# Side-chain replacements in a minibinder against ACR

The target is ACR from Hyphomicrobiales.

Target sequence: MKRTFGNWKMLAAAFLLLFGGLAVAQTEITFETSRLTLHTATGDHEIVVELAETEQQRQRGLMYRTELAPDHGMIFDLGQPRTASMWMANTLIPLDMVFIRTDGSVAGYYEQAEPGSKRVIASREPVKYVLELAGGQAQAYGLKPGDTVTGPALKQ

Starting binder sequence: MSPMREFSEIVEYFQEKGLMPLSRYFSYTKKEVKERLEIVKEIREELGEDNEDINKLIRYLELLLKIMENPDLILEGDENEEVKRKYKFD

Predicted complex (target, then binder):
């Protein structure tokens, strides 16, 4: 029988392998803040960022936020270069998603991700960080691929 | 169906069945995907080839690898030229 006790455990193990242990929903996920600077053709732009460094913090991201100030964002630290895949589940505000290499260079960005969209948005290459800004801010800062990002939020 | 649309549909399927945690975000290395694909295929052999959930899990990993190996697939998709313009790469 396919519904035997052993088959259920094997199926559960397959999903646990991919998605890690069940992410425990934490109603009190908090984020420390730091700073970074975008160096673009229009100048140097200081951003106050929340740090998403744990798995739970990265999974939550900016879900449920109703606003994000123009000079604020969230930086996701992926630990090592990885292909980042993201979507706008439970996200109520438009975001720009900036893909940042280990050396702080901008690999590219996706602008104006739509609130609630189920489209998976991915980096074209492995990146170490993703910076999320209020939708439209990447263009407002004059950000372009190849620009650099520096600051204490990027652990060097 | 485009690879990106198929991938999104599998993610939605996993969420609806409670097989995937609520998350905005997924990241893998190519090595991690390849290793997990091998293991999940072995699990399928023991479960039988008609298990829908394990088959979709294998397809999810295959699509991830396909995107990693052909990154311009993120620019292709179901008739959304606005989405293509939203990507800014060198």
């Amino acid at each position: 029988m396919k519904r035997t006790f052993g088959n259920w455990k094997m199926l559960a193990a397959a999903f646990l392998l991919l998605f890690g242990g069940l992410a425990v929903a934490q109603t009190e996920i908090t984020f420390e803040t730091s700073r970074l600077t975008l160096h673009t053709a229009t100048g140097d732009h200081e951003i106050v960022v929340e740090l998403a460094e744990t798995e739970q913090q990265r999974q939550r991201g900016l879900m449920y936020r109703t606003e994000l100030a123009p000079d604020h964002g969230m930086i996701f630290d992926l630990g090592q270069p990885r292909t980042a895949s993201m979507w706008m589940a439970n996200t109520l505000i438009p975001l720009d998603m900036v893909f940042i290499r280990t050396d702080g260079s901008v690999a590219g960005y996706y602008e104006q991700a739509e609130p609630g969209s189920k489209r998976v948005i991915a980096s074209r290459e492995p990146v170490k960080y993703v910076l999320e800004l209020a939708g439209g801010q990447a263009q407002a800062y004059g950000l372009k691929p190849g620009d650099t990002v520096t600051g204490p939020a990027l652990k060097q | 169906m485009s690879p990106m649309r198929e991938f999104s549909e599998i993610v939605e399927y996993f969420q609806e069945k409670g097989l995937m945690p609520l998350s905005r975000y997924f990241s893998y290395t190519k090595k991690e995907v390849k290793e997990r694909l091998e293991i999940v295929k072995e699990i399928r052999e023991e479960l039988g080839e008609d298990n829908e959930d394990i088959n979709k899990l294998i397809r999810y990993l295959e699509l991830l690898l396909k995107i990693m190996e052909n990154p311009d697939l993120i620019l292709e998709g179901d008739e959304n030229e606005e989405v293509k313009r939203k990507y800014k790469f060198d």

Every structure and outcome here comes from computation rather than measurement.

## Valine 11 to tyrosine

Q: Val11, in the binder's first helix, rests against target Trp87. What does tyrosine here do to binding?

A: It leaves predicted binding about unchanged, so valine stays. Tyr11 still meets Trp87, and the larger side chain appears to add little.

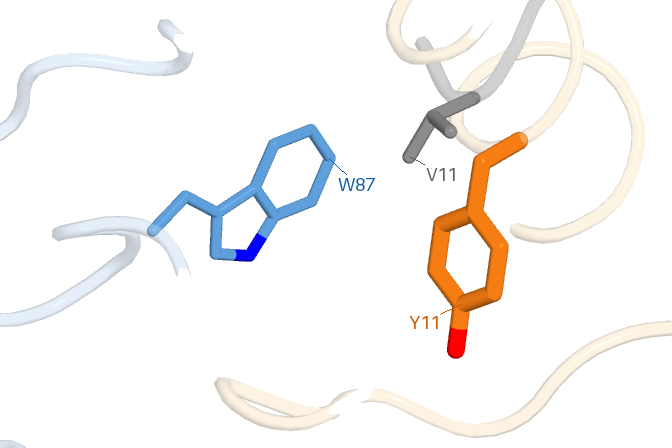
Valine 11 to tyrosine beside Trp87, with the old side chain gray, the new one orange and target residues blue. Each close-up shows one of several predicted models, with close polar atoms joined by dashes; a bond that most other predictions lack is treated as absent in the text.

## Leucine 19 to tyrosine

Q: Leu19, in a binder loop, touches target Phe15. What is the effect of tyrosine here?

A: Neutral, by prediction, and leucine remains. Tyr19 keeps the Phe15 contact, suggesting that either side chain can cover this ring.

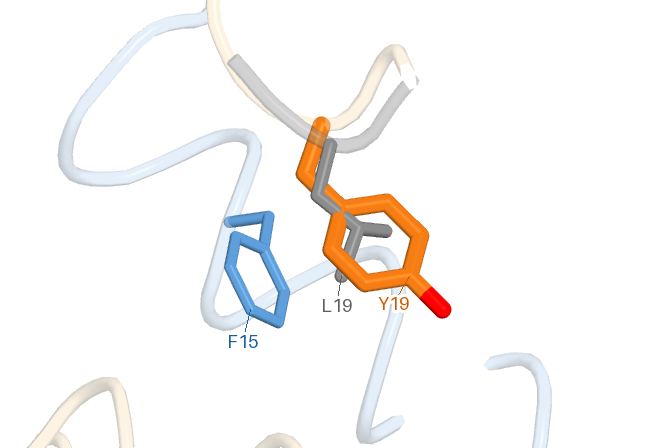
Leucine 19 to tyrosine beside target Phe15.

## Arginine 24 to glutamine

Q: The binder's loop residue Arg24 forms a salt bridge with target Glu132, touches Met63 and hydrogen-bonds to Gln59, Trp87 and Thr91. Would swapping in glutamine improve the running best?

A: No, the predicted change is lateral, so arginine stays. Gln24 keeps the backbone pairing and hydrogen-bonds to target Glu132 and the Leu62 backbone, which may offset the lost salt bridge.

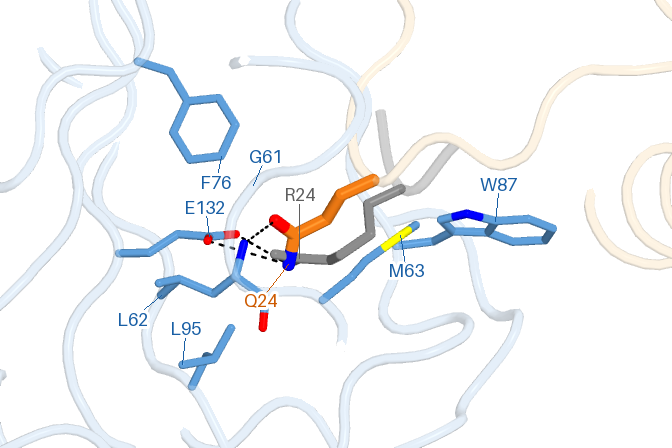
Arginine 24 to glutamine among target Leu62, Met63, Trp87 and Glu132.

## Phenylalanine 26 to leucine

Q: Phe26, on the binder's strand, lies against target Ser85 and pairs with its backbone. How does leucine rate as a replacement?

A: Neutral for predicted binding, and it is not kept. Leu26 loses the packing but retains the backbone hydrogen bond, which probably matters more.

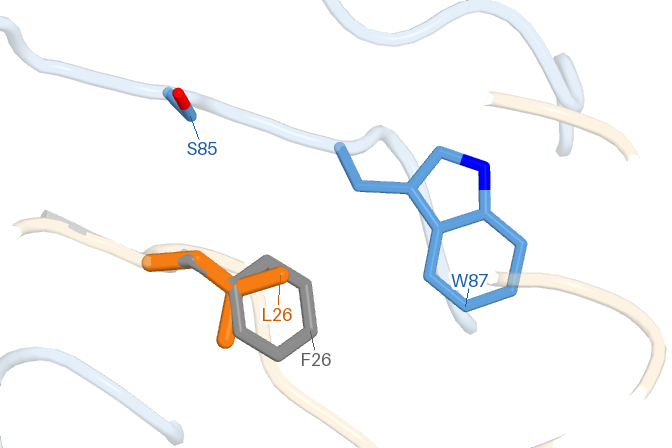
Phenylalanine 26 to leucine near target Ser85 and Trp87.

## Valine 40 to methionine

Q: Val40, in the binder's second helix, only grazes target Leu17. Does methionine make the binder less sticky?

A: No, it is modelled as about equally sticky, and valine remains. Met40 reaches target Ala14 and Leu17, but losses elsewhere, including the salt bridge to target Lys118, may cancel the gain.

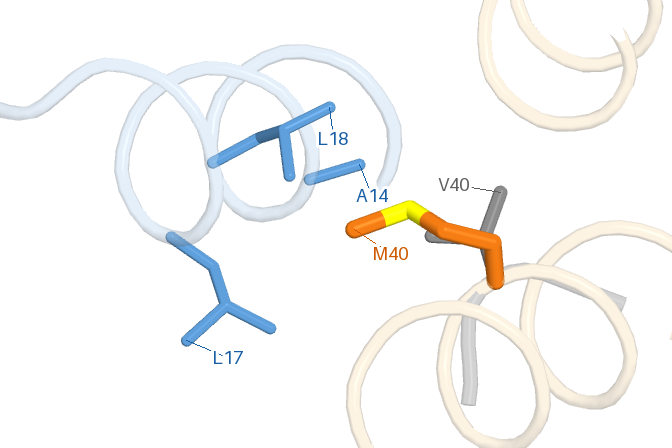
Valine 40 to methionine near target Ala14, Leu17 and Leu18.

## Tyrosine 25 to isoleucine

Q: Tyr25, on the binder's strand, contacts target Arg58, Leu78 and Met86. Where does the isoleucine design stand relative to the running best?

A: Far ahead in predicted binding, and it becomes the running best. Ile25 keeps target Arg58 and Met86 and trades Leu78 for Phe76 and Ala84, while binder Phe26 gains target Phe19. A compact, branched hydrocarbon probably fits this largely nonpolar pocket better than a long ring bearing a hydroxyl. Isoleucine also generally suits strands.

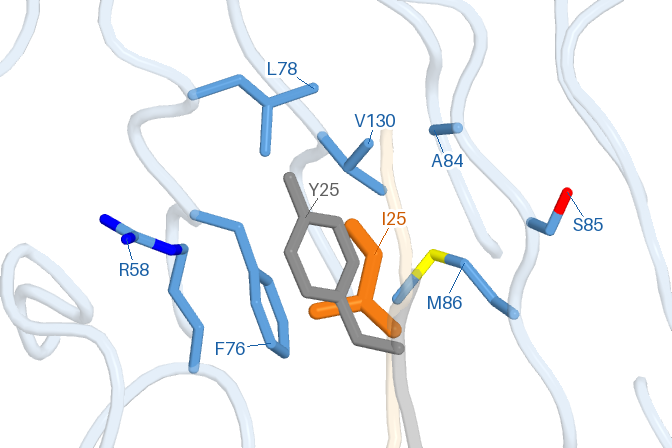
Tyrosine 25 to isoleucine among target Arg58, Phe76, Leu78, Ala84 and Met86.

## Phenylalanine 26 to tyrosine

Q: The binder's strand residue Phe26 now touches target Phe19 while pairing with Ser85. What does tyrosine do to binding?

A: Computed binding is essentially unchanged, so phenylalanine stays. Tyr26 loses Phe19 but keeps the Ser85 bond, again suggesting that the backbone does the main work.

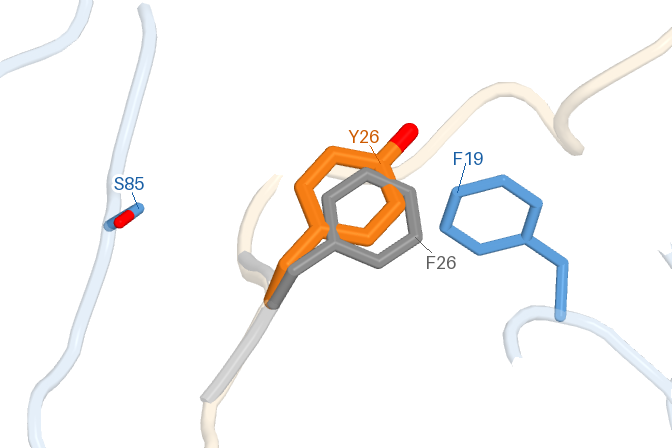
Phenylalanine 26 to tyrosine near target Phe19 and Ser85.

## Tyrosine 60 to aspartate

Q: Tyr60, in the binder's third helix, leans on target Leu18 and Phe19. What is the effect of aspartate here?

A: Negative, by a large predicted margin, and tyrosine is retained. The complex cannot be modelled reliably, so its new contacts are unknown. A short, charged side chain is probably a poor partner for this greasy target helix.

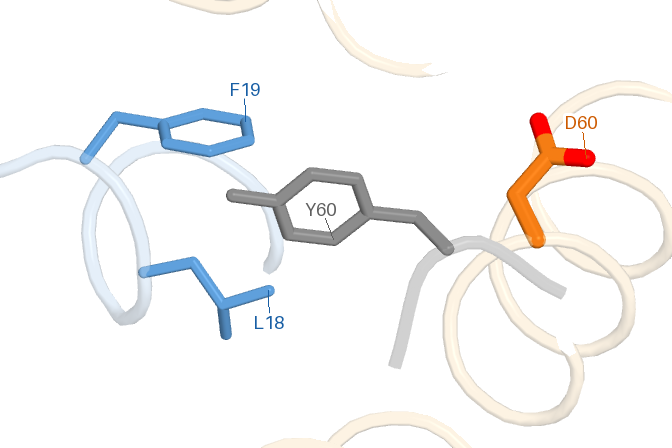
Tyrosine 60 to aspartate, with the variant laid onto the earlier design's pose beside target Leu18 and Phe19.

## Phenylalanine 7 to isoleucine

Q: Phe7, in the binder's first helix, sits against target Val120. Would swapping in isoleucine improve the running best?

A: Yes, it is a predicted improvement and is carried forward. Ile7 still meets Val120, while binder Met4 and Ile74 gain target Ala122, and binder Ser8 gains target Arg119. The smaller side chain may let its neighbours settle closer to this target loop.

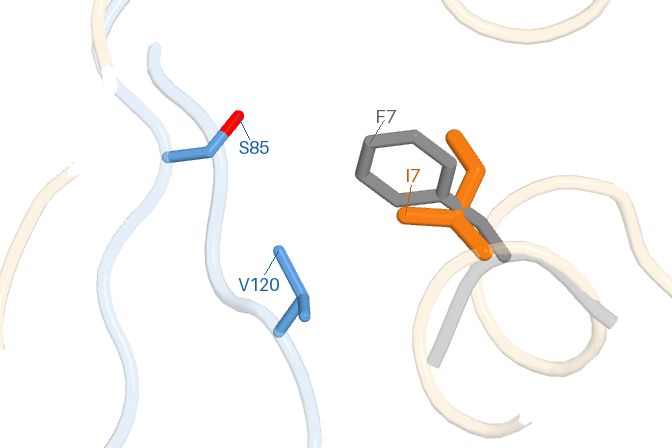
Phenylalanine 7 to isoleucine near target Ser85 and Val120.

## Glutamate 12 to aspartate

Q: Glu12, in the binder's first helix, forms a salt bridge with target Lys118. How does aspartate rate as a replacement?

A: Neutral in the prediction, so glutamate remains. Asp12 preserves the bridge and also touches target Trp87. The negative charge seems to serve at either length.

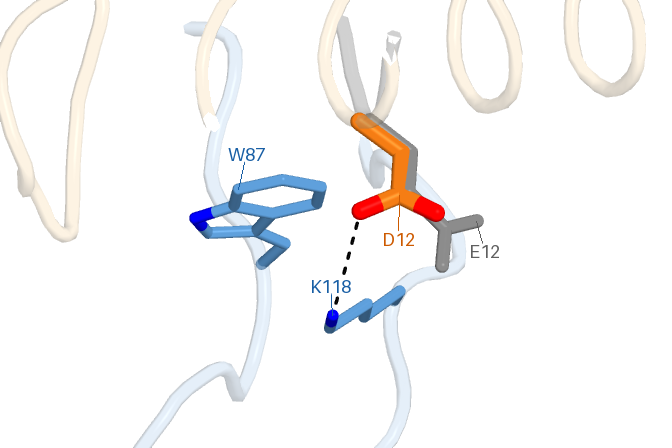
Glutamate 12 to aspartate near target Trp87 and Lys118.

## Phenylalanine 26 to tyrosine, alongside Ile7

Q: With Ile7 in the binder, its strand residue Phe26 still contacts target Phe19 and Ser85. Does tyrosine make this binder less sticky?

A: No, it is predicted to be about as sticky, and phenylalanine stays. Tyr26 keeps both contacts and adds target Leu22, yet extra packing here apparently counts for little.

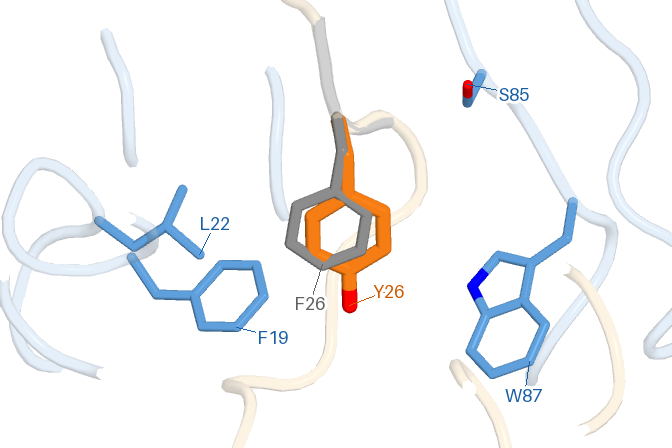
Phenylalanine 26 to tyrosine among target Phe19, Leu22, Ser85 and Trp87.

## Glutamine 15 to valine

Q: Gln15, in the binder's first helix, touches target Trp87. Where does the valine design stand relative to the running best?

A: Ahead in computed binding, so it takes over as the running best. Val15 keeps Trp87, which binder Glu12 now also touches, and binder Ile25 gains target Leu78. A small nonpolar group plausibly suits the tryptophan ring better than a flexible, polar amide.

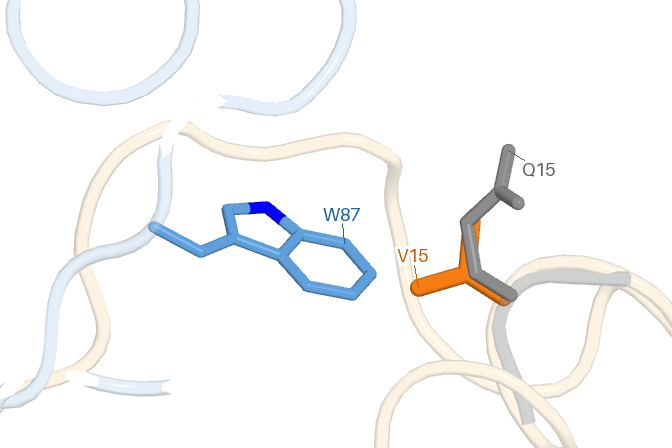
Glutamine 15 to valine beside target Trp87.

## Tyrosine 60 to glutamate

Q: Tyr60 covers target Leu18 and Phe19 from the binder's third helix. What does glutamate here do to binding?

A: It greatly impairs predicted binding and is discarded. Glu60 makes no lasting target contact, and the binder's first helix loses contacts with target Val120 and Ala122. As with aspartate, the likely cost is putting a charge where a ring shields nonpolar surface.

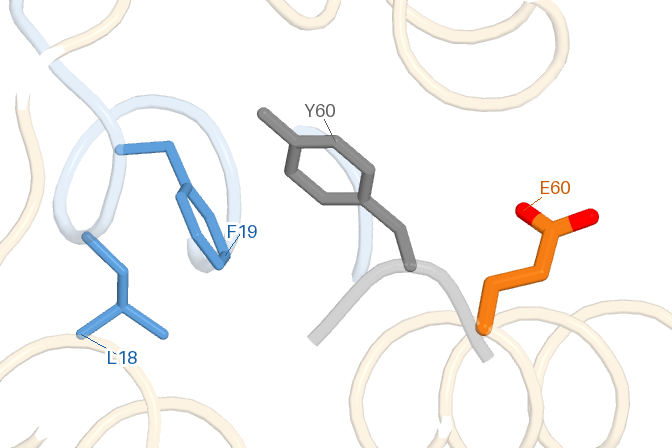
Tyrosine 60 to glutamate near target Leu18 and Phe19.

## Threonine 29 to asparagine

Q: Thr29, in the loop after the binder's strand, touches target Gln80 and Arg82. What is the effect of asparagine here?

A: Neutral, as modelled, and threonine remains. Asn29 exchanges that packing for a hydrogen bond to Gln80, apparently an even trade on this polar patch.

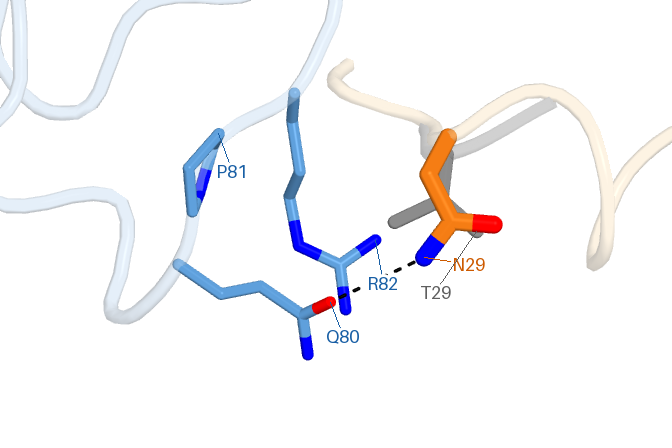
Threonine 29 to asparagine near target Gln80, Pro81 and Arg82.

## Leucine 47 to tryptophan

Q: Leu47, in the binder's second helix, meets target Asn7 and Met10. Would swapping in tryptophan improve the running best?

A: No, it is predicted to be a sideways move, so leucine stays. Trp47 contacts target Arg3, Gly6 and Met10, but other contacts disappear, including binder Tyr60 with target Leu18. The added bulk may simply redistribute the packing.

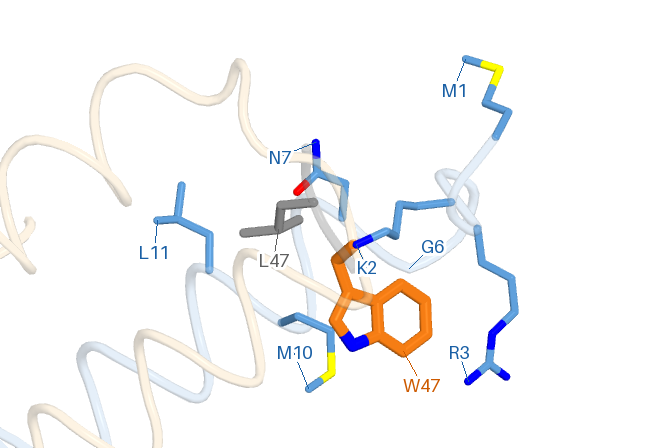
Leucine 47 to tryptophan among target Arg3, Gly6, Asn7 and Met10.

## Arginine 24 to tyrosine

Q: The binder's loop residue Arg24 pairs its charge with target Glu132, touches Met63 and bonds to the backbones of Gln59 and Trp87. How does tyrosine rate as a replacement?

A: Harmful to predicted binding, so arginine is retained. Tyr24 hydrogen-bonds to target Glu132 and presses against Gly61, Phe76, Met86 and Trp87, while binder Ile25 loses target Leu78. Since glutamine gives up the salt bridge without evident cost, crowding by the rigid ring is a likelier cause than lost charge alone.

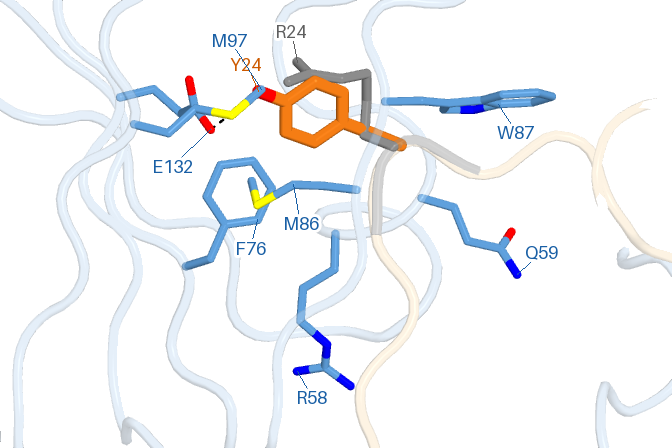
Arginine 24 to tyrosine among target Gln59, Phe76, Met86, Trp87 and Glu132.

## Tyrosine 87 to lysine

Q: Tyr87, in the binder's tail, rests on target Tyr110 and Ile121 and hydrogen-bonds to the Ala122 backbone. Does lysine make the binder less sticky?

A: Yes, far less sticky by prediction, and tyrosine stays. Lys87 finds no stable partner, and the binder's first helix loses contacts with target Trp87, Lys118 and Val120. A flexible, charged chain probably cannot reproduce the ring's combination of packing and hydrogen bonding.

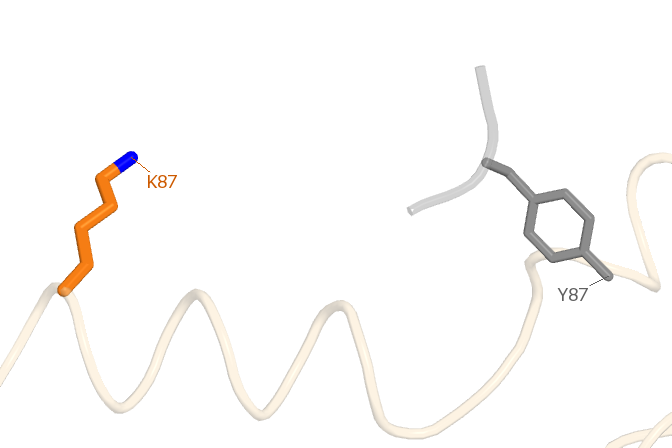
Tyrosine 87 to lysine, with the old binder laid onto the new pose and no target residue close enough to draw.

## The overall best design

The best design carries three replacements: tyrosine 25 to isoleucine, phenylalanine 7 to isoleucine and glutamine 15 to valine. It is predicted to bind far better than the start, and its interface is modelled with confidence.

Final binder sequence: MSPMREISEIVEYFVEKGLMPLSRIFSYTKKEVKERLEIVKEIREELGEDNEDINKLIRYLELLLKIMENPDLILEGDENEEVKRKYKFD

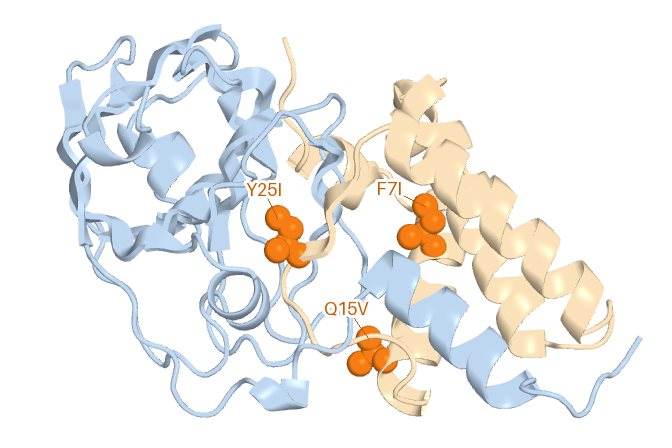
The final complex, with the target pale blue, the binder pale orange and side chains that differ from the start as orange spheres.

## What this target wants from a binder

The predictions favor compact, branched, nonpolar side chains at three binder positions: above all Ile25, in the target pocket around Phe76, Leu78 and Met86, then Ile7 against target Val120 and Val15 against target Trp87.

They also favor keeping two binder rings, Tyr60 on target Leu18 and Phe19, and Tyr87 on target Tyr110 and Ile121. Binder position 24 suits a flexible polar residue, arginine or glutamine, that reaches target Glu132. Binder position 26 accepts phenylalanine, leucine or tyrosine, each preserving the backbone pairing with target Ser85.

In the binder, the predictions argue against acidic residues at 60, lysine at 87 and tyrosine at 24. Larger side chains at 11, 19, 40 and 47 bring no clear predicted gain, so fit appears to matter more than size.